Stepwise Mutation of a Minibinder against an ACT Domain-Containing Protein

The target is an ACT domain-containing protein from Chloroflexota, and the sequence used here may be only one domain of it.

Target sequence: MPKQLINLMSKGIVMAQTVDEAFSQMSLYSDEVLYVLIKLPANAVMAAAGVVAEWREAFCCLIIDKDEVTLLLPERAFETFAERLPGHLVAKVRYRLITFDIPLDLSMIGFMARVSSALAEANVSILPYAAYTRDHIFVHADAFDAAWTTLQQLQNI

Starting binder, a minibinder of 64 residues and the first reference: SEEERFSLADVIRLLAELAQELQKDNNAPFIIAVDPAHRDETYTPEEVERILERFRRQFEAAAQ

This is the structural model for those sequences.
């Protein structure tokens, strides 16, 4: 049993919305930015936070784990800040961002589950992220067109 | 009123510090996603406290 399912049900549904309503209301957005996936040693967490705090021109994501730190940064941000990220290892593949522009209070378990399932059926791997205002995924840049087409088909259901 | 205001950079640094503290006892990841649409926004101490508490709750839920 996923623990998040139980927690989301306990938040209460103030104004009930269905997953189908969320897909019919959402807009898909992407920037024209290639993102770099960067792995850092765990002791670099504050250096990584500083880079994220200073880079404000595009989306970025900082993932703090006990054993390592991961950044998703625009290529230009990585080029600008690379010397401030000691011990960095850079993935070969590049990523593209897809943003789901839906109302903030749609903290639905079923929404991202349906997105993930549809993209998995299309053989598109994702890195899902929820932000304060909107949900996001990253996909391999080579898979962006397939991801985009698949997500547009969900909106027609 | 001349309330103290926090920048987005302040909040990101506070969140990173919170992650380090919470992860002393738990291996769950702590995720900070930054959308630049509001890069010049500032936050009151009350808003910062609510942001930190929301991330704490999300972390604790993921850690179970």

The structures and the effects on binding described below all come from computation; they are reasonable estimates from a structure prediction model, and none has been measured.

The Q20A change seems to hurt. Q20 sits on helix 1 of the binder, where its side chain lies against V45 of the target. Alanine keeps only a stub of that side chain, and the model finds no dependable placement for the mutant, so its new contacts cannot be read. The likeliest reason for the loss is that alanine is too short to cover V45 as glutamine does. The starting design remains the reference.

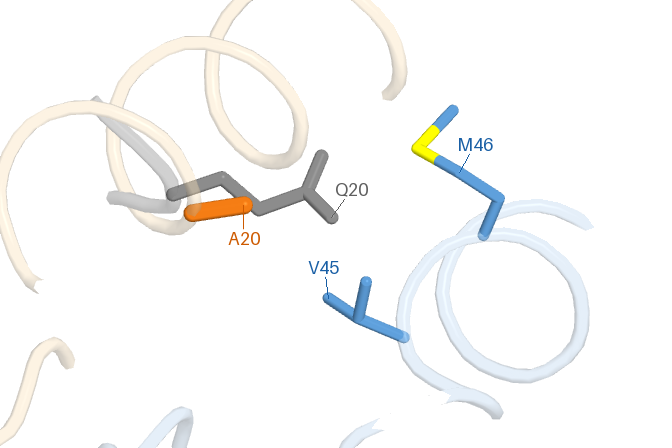
Close-up of Q20A, with the old side chain in gray, the new one in orange and target residues V45 and M46 in blue. Here and below, any dashes link polar atoms that lie close in one sampled model; a bond that most other predictions lack is treated as absent in the text.

Q23F + F30M, within the binding region of the binder, is predicted to disfavor binding to the target. Q23 is near the end of helix 1, where its side chain hydrogen-bonds to the backbone of target I64 and rests on I64 and D65. Phenylalanine loses that hydrogen bond, though it still covers I64 and D65 and reaches K66. F30, on the binder's strand, keeps its backbone pairing with I64 when it becomes methionine, but its side chain no longer rests there. An aromatic ring is probably a poor match for the charged D65 and K66, although the two mutations cannot be separated. The reference is unchanged.

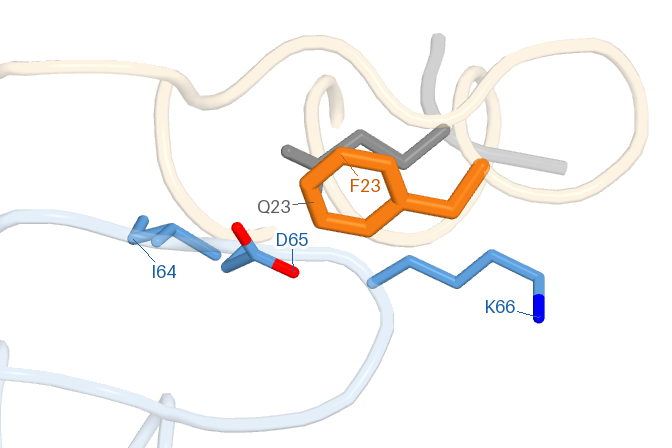
Close-up of Q23F beside target residues I64, D65 and K66.

Modeling suggests that, upon P29L + P36W + D40Y + A61Y, the binder loses affinity for the target. P29, in the loop before the strand, only grazes the target in the reference, while leucine settles on I63. P36, in the loop after the strand, covers target A58 and F59; tryptophan spreads over A53, R56, E57 and A58 and adds hydrogen bonds to the backbone of V52 and A58. D40, farther along that loop, forms a salt bridge with target R56, which tyrosine cannot replace because it carries no negative charge. Position 61, on helix 2, has no lasting contact before or after. The lost charge pair may outweigh the added contacts, but no single mutation can be blamed. The reference stays as it was.

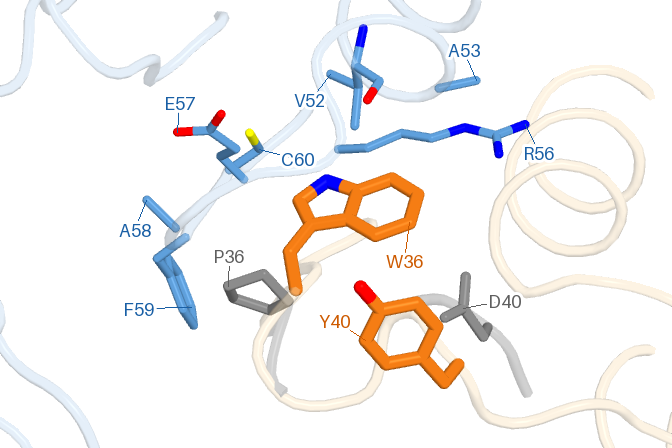
Close-up of P36W and D40Y, with target residues including V52, A53, R56, A58 and F59.

In the event of P29A + D35Q, affinity for the target will probably decrease. P29 again lies at the margin, close to target I63, I64 and D65. D35, just after the strand, forms a salt bridge with target R134. Glutamine is similar in size to aspartate but uncharged, so the loss of this attraction is a plausible cause. The mutant has no trustworthy pose, however, and P29A may contribute as well. The starting design is still the reference.

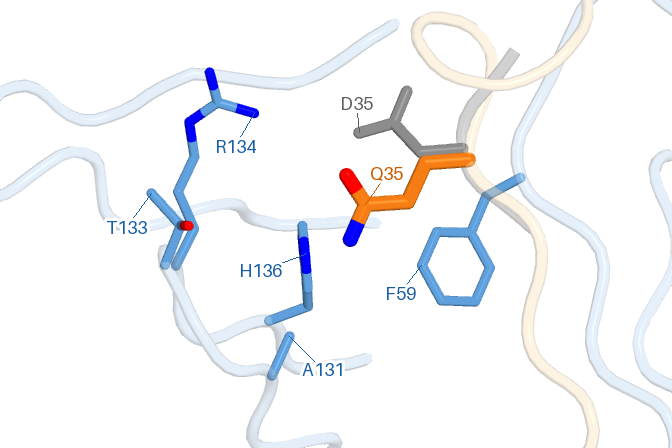
Close-up of D35Q, with target residues F59, A131, T133, R134 and H136.

The A19G change seems to help. A19 faces the target from helix 1, and its small methyl group rests on I64. Glycine has no side chain, and what remains is a passing contact with the same residue. The contacts do not explain the gain, since the mutant appears to touch the target less. The predicted improvement is nonetheless a plain one and belongs to this mutation alone. The A19G mutant becomes the reference.

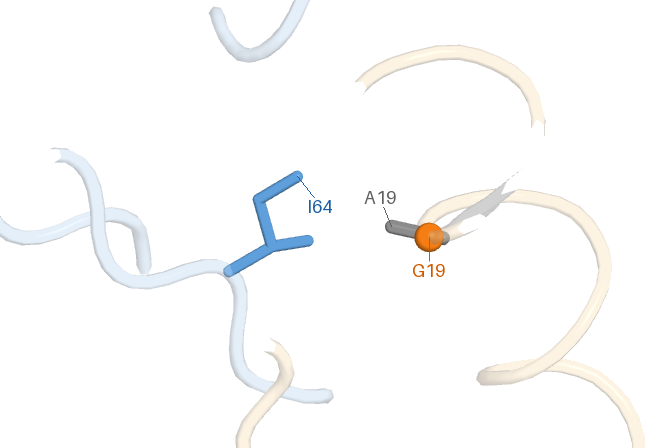
Close-up of A19G beside target residue I64.

D35P, within the binding region of the binder, is predicted to disfavor binding to the target. In the reference, D35 still pairs with the positively charged R134 of the target. Proline gives up that salt bridge and lies against F59 instead. Here the mutation stands alone, and the missing negative charge is the simplest explanation for the loss. The reference remains the A19G mutant.

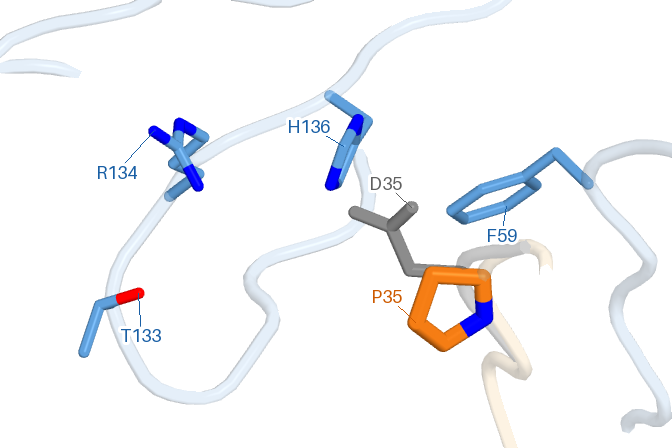
Close-up of D35P, with target residues F59, T133, R134 and H136.

Modeling suggests that, upon I12D + P29V + D35N + D40E, the binder loses a great deal of affinity for the target. I12 sits in the middle of helix 1, against target A49, V52 and A53, a wholly nonpolar patch. Aspartate would place a negative charge there, which is probably costly. D35N also removes the charge that pairs with target R134, whereas D40E keeps the charge opposite R56 on a longer side chain. No reliable pose emerges, and the mutations were not tested apart, so the blame cannot be divided. The reference is kept.

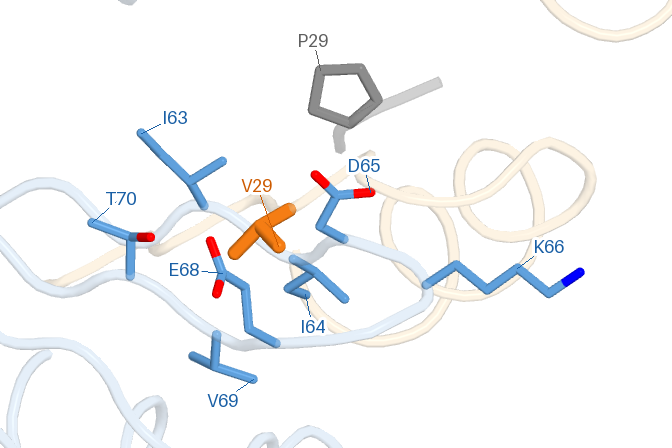
Close-up of P29V, with the mutant laid onto the earlier design's pose and target residues I63, I64, D65 and K66 among those drawn.

In the event of P29S + V34L + A37E + H38R, affinity for the target will probably decrease sharply. V34, at the end of the strand, pairs through its backbone with target C60 and presses its side chain on V52. Leucine is also nonpolar but larger, and may not fit as well. A37 has no steady contact, and H38 only brushes target Y132 and T133. The model again gives no dependable placement, so the part played by each mutation stays open. The A19G mutant is still the reference.

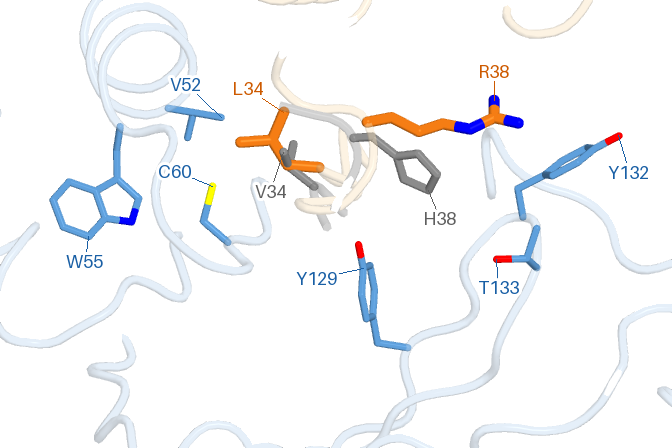
Close-up of V34L and H38R, with target residues V52, W55, C60, Y129, Y132 and T133.

The N26S + A33M change seems to help. N26, in the loop after helix 1, has no steady contact, and serine only grazes target K66. A33, on the strand, touches F59 alone. Methionine keeps that contact and extends to C61, T133, H136 and F138. A longer nonpolar side chain probably accounts for much of the gain, though N26S cannot be excluded as a contributor. The mutant carrying A19G, N26S and A33M is now the reference.

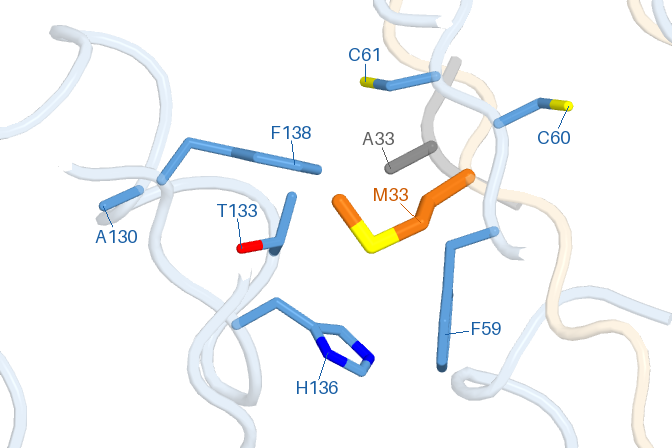
Close-up of A33M, with target residues F59, C61, T133, H136 and F138 among those drawn.

L8D, within the binding region of the binder, is predicted to have a neutral influence on binding to the target. L8 is near the start of helix 1, where it skims target R56; aspartate skims Y132 instead. Elsewhere, the side chain of R39 gains hydrogen bonds to the backbone of target V52, A53 and W55, while I12 loses its contact with A49. These shifts may roughly cancel. The mutation is not carried forward.

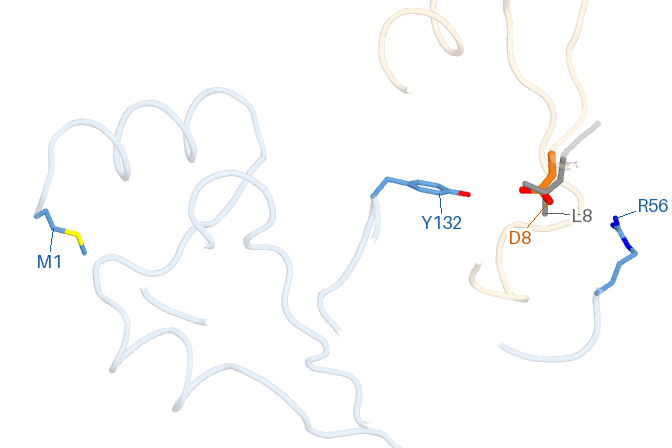
Close-up of L8D, with target residues M1, R56 and Y132.

Modeling suggests that, upon Q20A + D35P, the binder loses affinity for the target. In the current reference, Q20 covers target V45 and M46, whereas alanine makes only slight contact with V45 and I64. The neighboring A16 also loses M46. D35 now rests on F59 rather than pairing with R134, and proline keeps F59 and adds M1. The thinner cover over V45 and M46 is a likely cause, though the pair cannot be split here. The reference does not change.

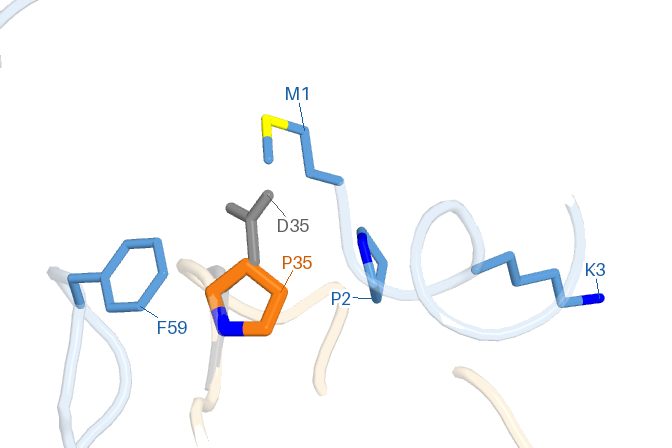
Close-up of D35P, with target residues M1, P2, K3 and F59.

In the event of H38M, affinity for the target will probably stay put. H38 lies in the loop after the strand and, in this reference, has no lasting contact with the target. Methionine has none either. A side chain that meets nothing has little to lose or gain, which fits the neutral prediction. The reference keeps H38.

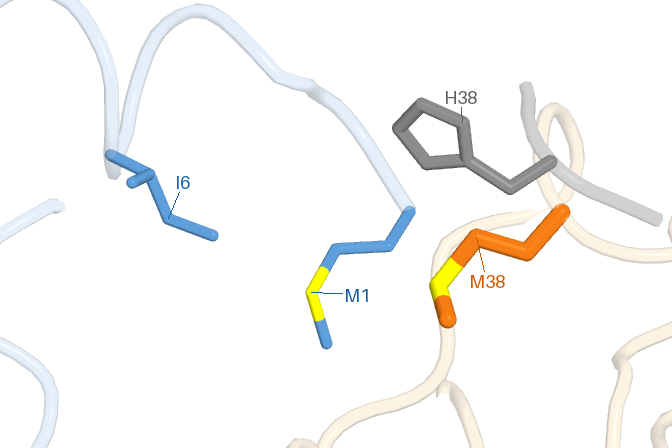
Close-up of H38M, with target residues M1 and I6.

The A9G + R13E + Q23T + A62E change seems to help. On helix 1, G9 retains a faint touch on target A53 but loses R56. R13 lies on M46, while glutamate makes only light contact with M46, A49, G50 and A53. T23, shorter than glutamine but still polar, stays on I64 and D65 and lets go of K66. On helix 2, position 62 rests on Y132 both before and after. The strand residue I31 also gains T133. The contacts do not show which mutation matters, so the gain belongs to the group. All four join the reference.

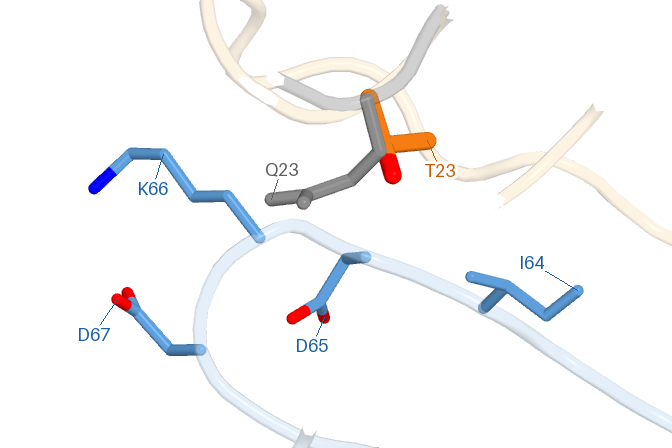
Close-up of Q23T, with target residues I64, D65, K66 and D67.

S26G + I31L + D35F + E62I, within the binding region of the binder, is predicted to disfavor binding to the target strongly. S26 and D35 make only light contact, with target K66 and F59 respectively. I31 is more deeply involved, lying against I63, Y132 and T133, and E62 rests on Y132. The mutant has no dependable pose, so nothing shows which replacement does the damage. The reference is retained.

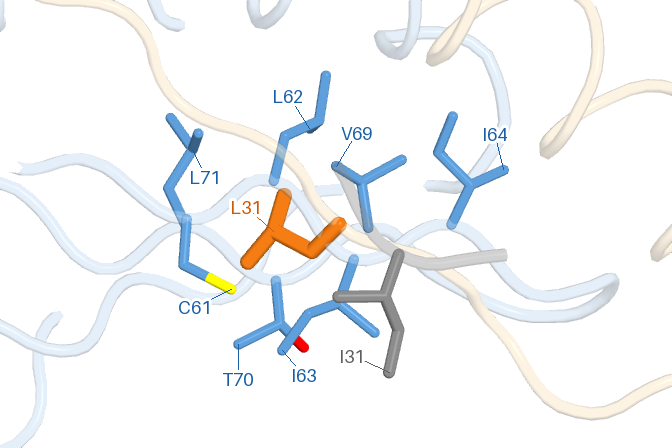
Close-up of I31L, with the mutant laid onto the earlier design's pose and target residues C61, L62, I63 and I64 among those drawn.

Modeling suggests that, upon E62P, the binder loses a great deal of affinity for the target. E62 sits on helix 2 against target Y132, and proline makes no steady contact. The whole binder also shifts: T23 leaves I64 and D65, and P29 trades Y132 for D65, while E13 gains A53 and M33 gains Y129. Proline commonly disrupts helices, which may be why so much moves. The reference keeps E62.

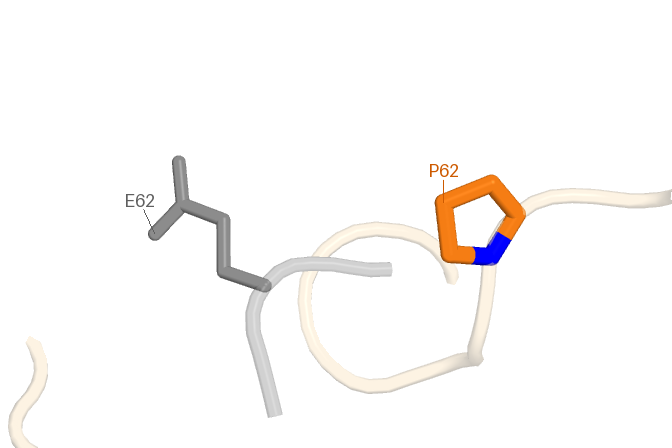
Close-up of E62P, with the old binder laid onto the new pose and no target residue close enough to be drawn.

In the event of D35W + Q58W, affinity for the target will probably decrease. D35 barely meets F59 in the reference, while tryptophan lies on F59, L97 and H136. Position 58, on helix 2, has no steady contact in either case. The binder shifts, and although M33 gains Y129, P29 loses Y132 and I31 loses both Y132 and T133. The bulk of tryptophan at position 35 may force this exchange, but Q58W was not tested apart. The reference stands.

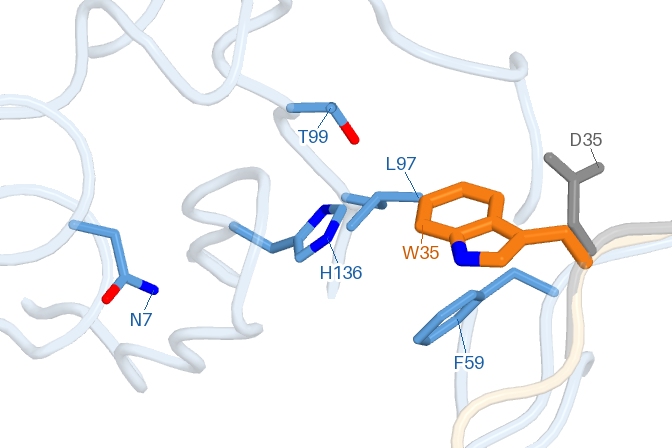
Close-up of D35W, with target residues N7, F59, L97, T99 and H136.

The F55H change seems to do nothing. F55, on helix 2, rests on target L5, and histidine, smaller and more polar, does not. Contacts from P29 to Y132, I31 to T133 and P36 to E57 disappear as well. That the prediction holds level suggests these contacts contribute little, or that something the contacts do not show makes up for them. The mutation is not adopted.

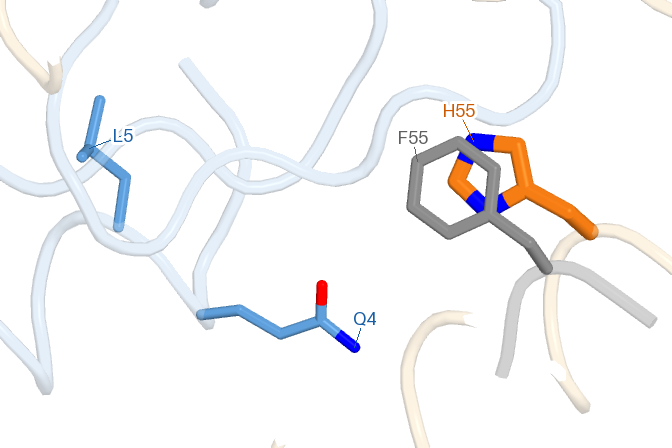
Close-up of F55H, with target residues Q4 and L5.

The best design overall is therefore the reference carrying A9G, R13E, A19G, Q23T, N26S, A33M and A62E, predicted to bind far better than the starting design.

Best design: SEEERFSLGDVIELLAELGQELTKDSNAPFIIMVDPAHRDETYTPEEVERILERFRRQFEAEAQ

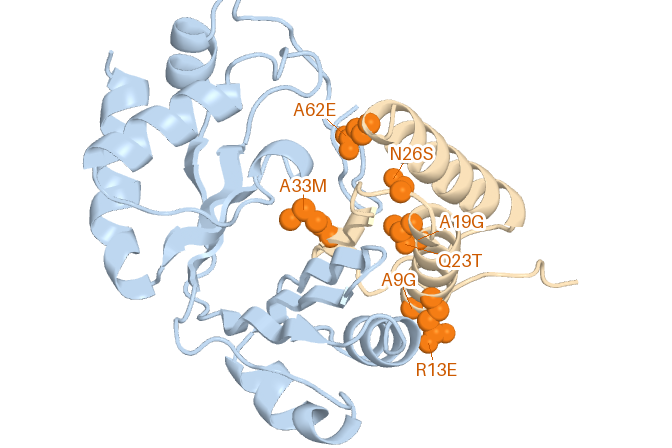
The whole final complex, with the target in pale blue, the binder in pale orange and the side chains that differ from the start as orange spheres.

Taken together, the predictions favor a binder that meets this target with one strand and one helix, supported by a second helix. The strand, from F30 to V34, pairs through its backbone with target I64, L62 and C60. Its side chains are best kept nonpolar, with a long, flexible one such as methionine at position 33 to reach F59, C61, T133 and H136. F30M, I31L and V34L appear only in losing groups, which advises caution there without proving harm.

On helix 1, I12 and A16 supply nonpolar contacts to V52 and M46, and a charge at position 12 is best avoided, though it was tried only in company. Position 20 needs a side chain longer than alanine to cover V45. Position 19 favors glycine, for reasons the contacts leave unclear. Position 23, beside I64 and D65, appears to suit a modest polar side chain better than a large aromatic one.

In the loops, D35 is best left alone: every replacement tried is predicted to weaken binding, and proline does so by itself. Its salt bridge with R134 is absent from the later references, so charge may not be the whole reason. Replacements at P29 and D40 also occur only in losing groups. On helix 2, proline at position 62 is clearly to be avoided, while glutamate is accepted beside Y132. Positions 8, 38 and 55 tolerate the single changes tried, and offer room for variation rather than a source of affinity.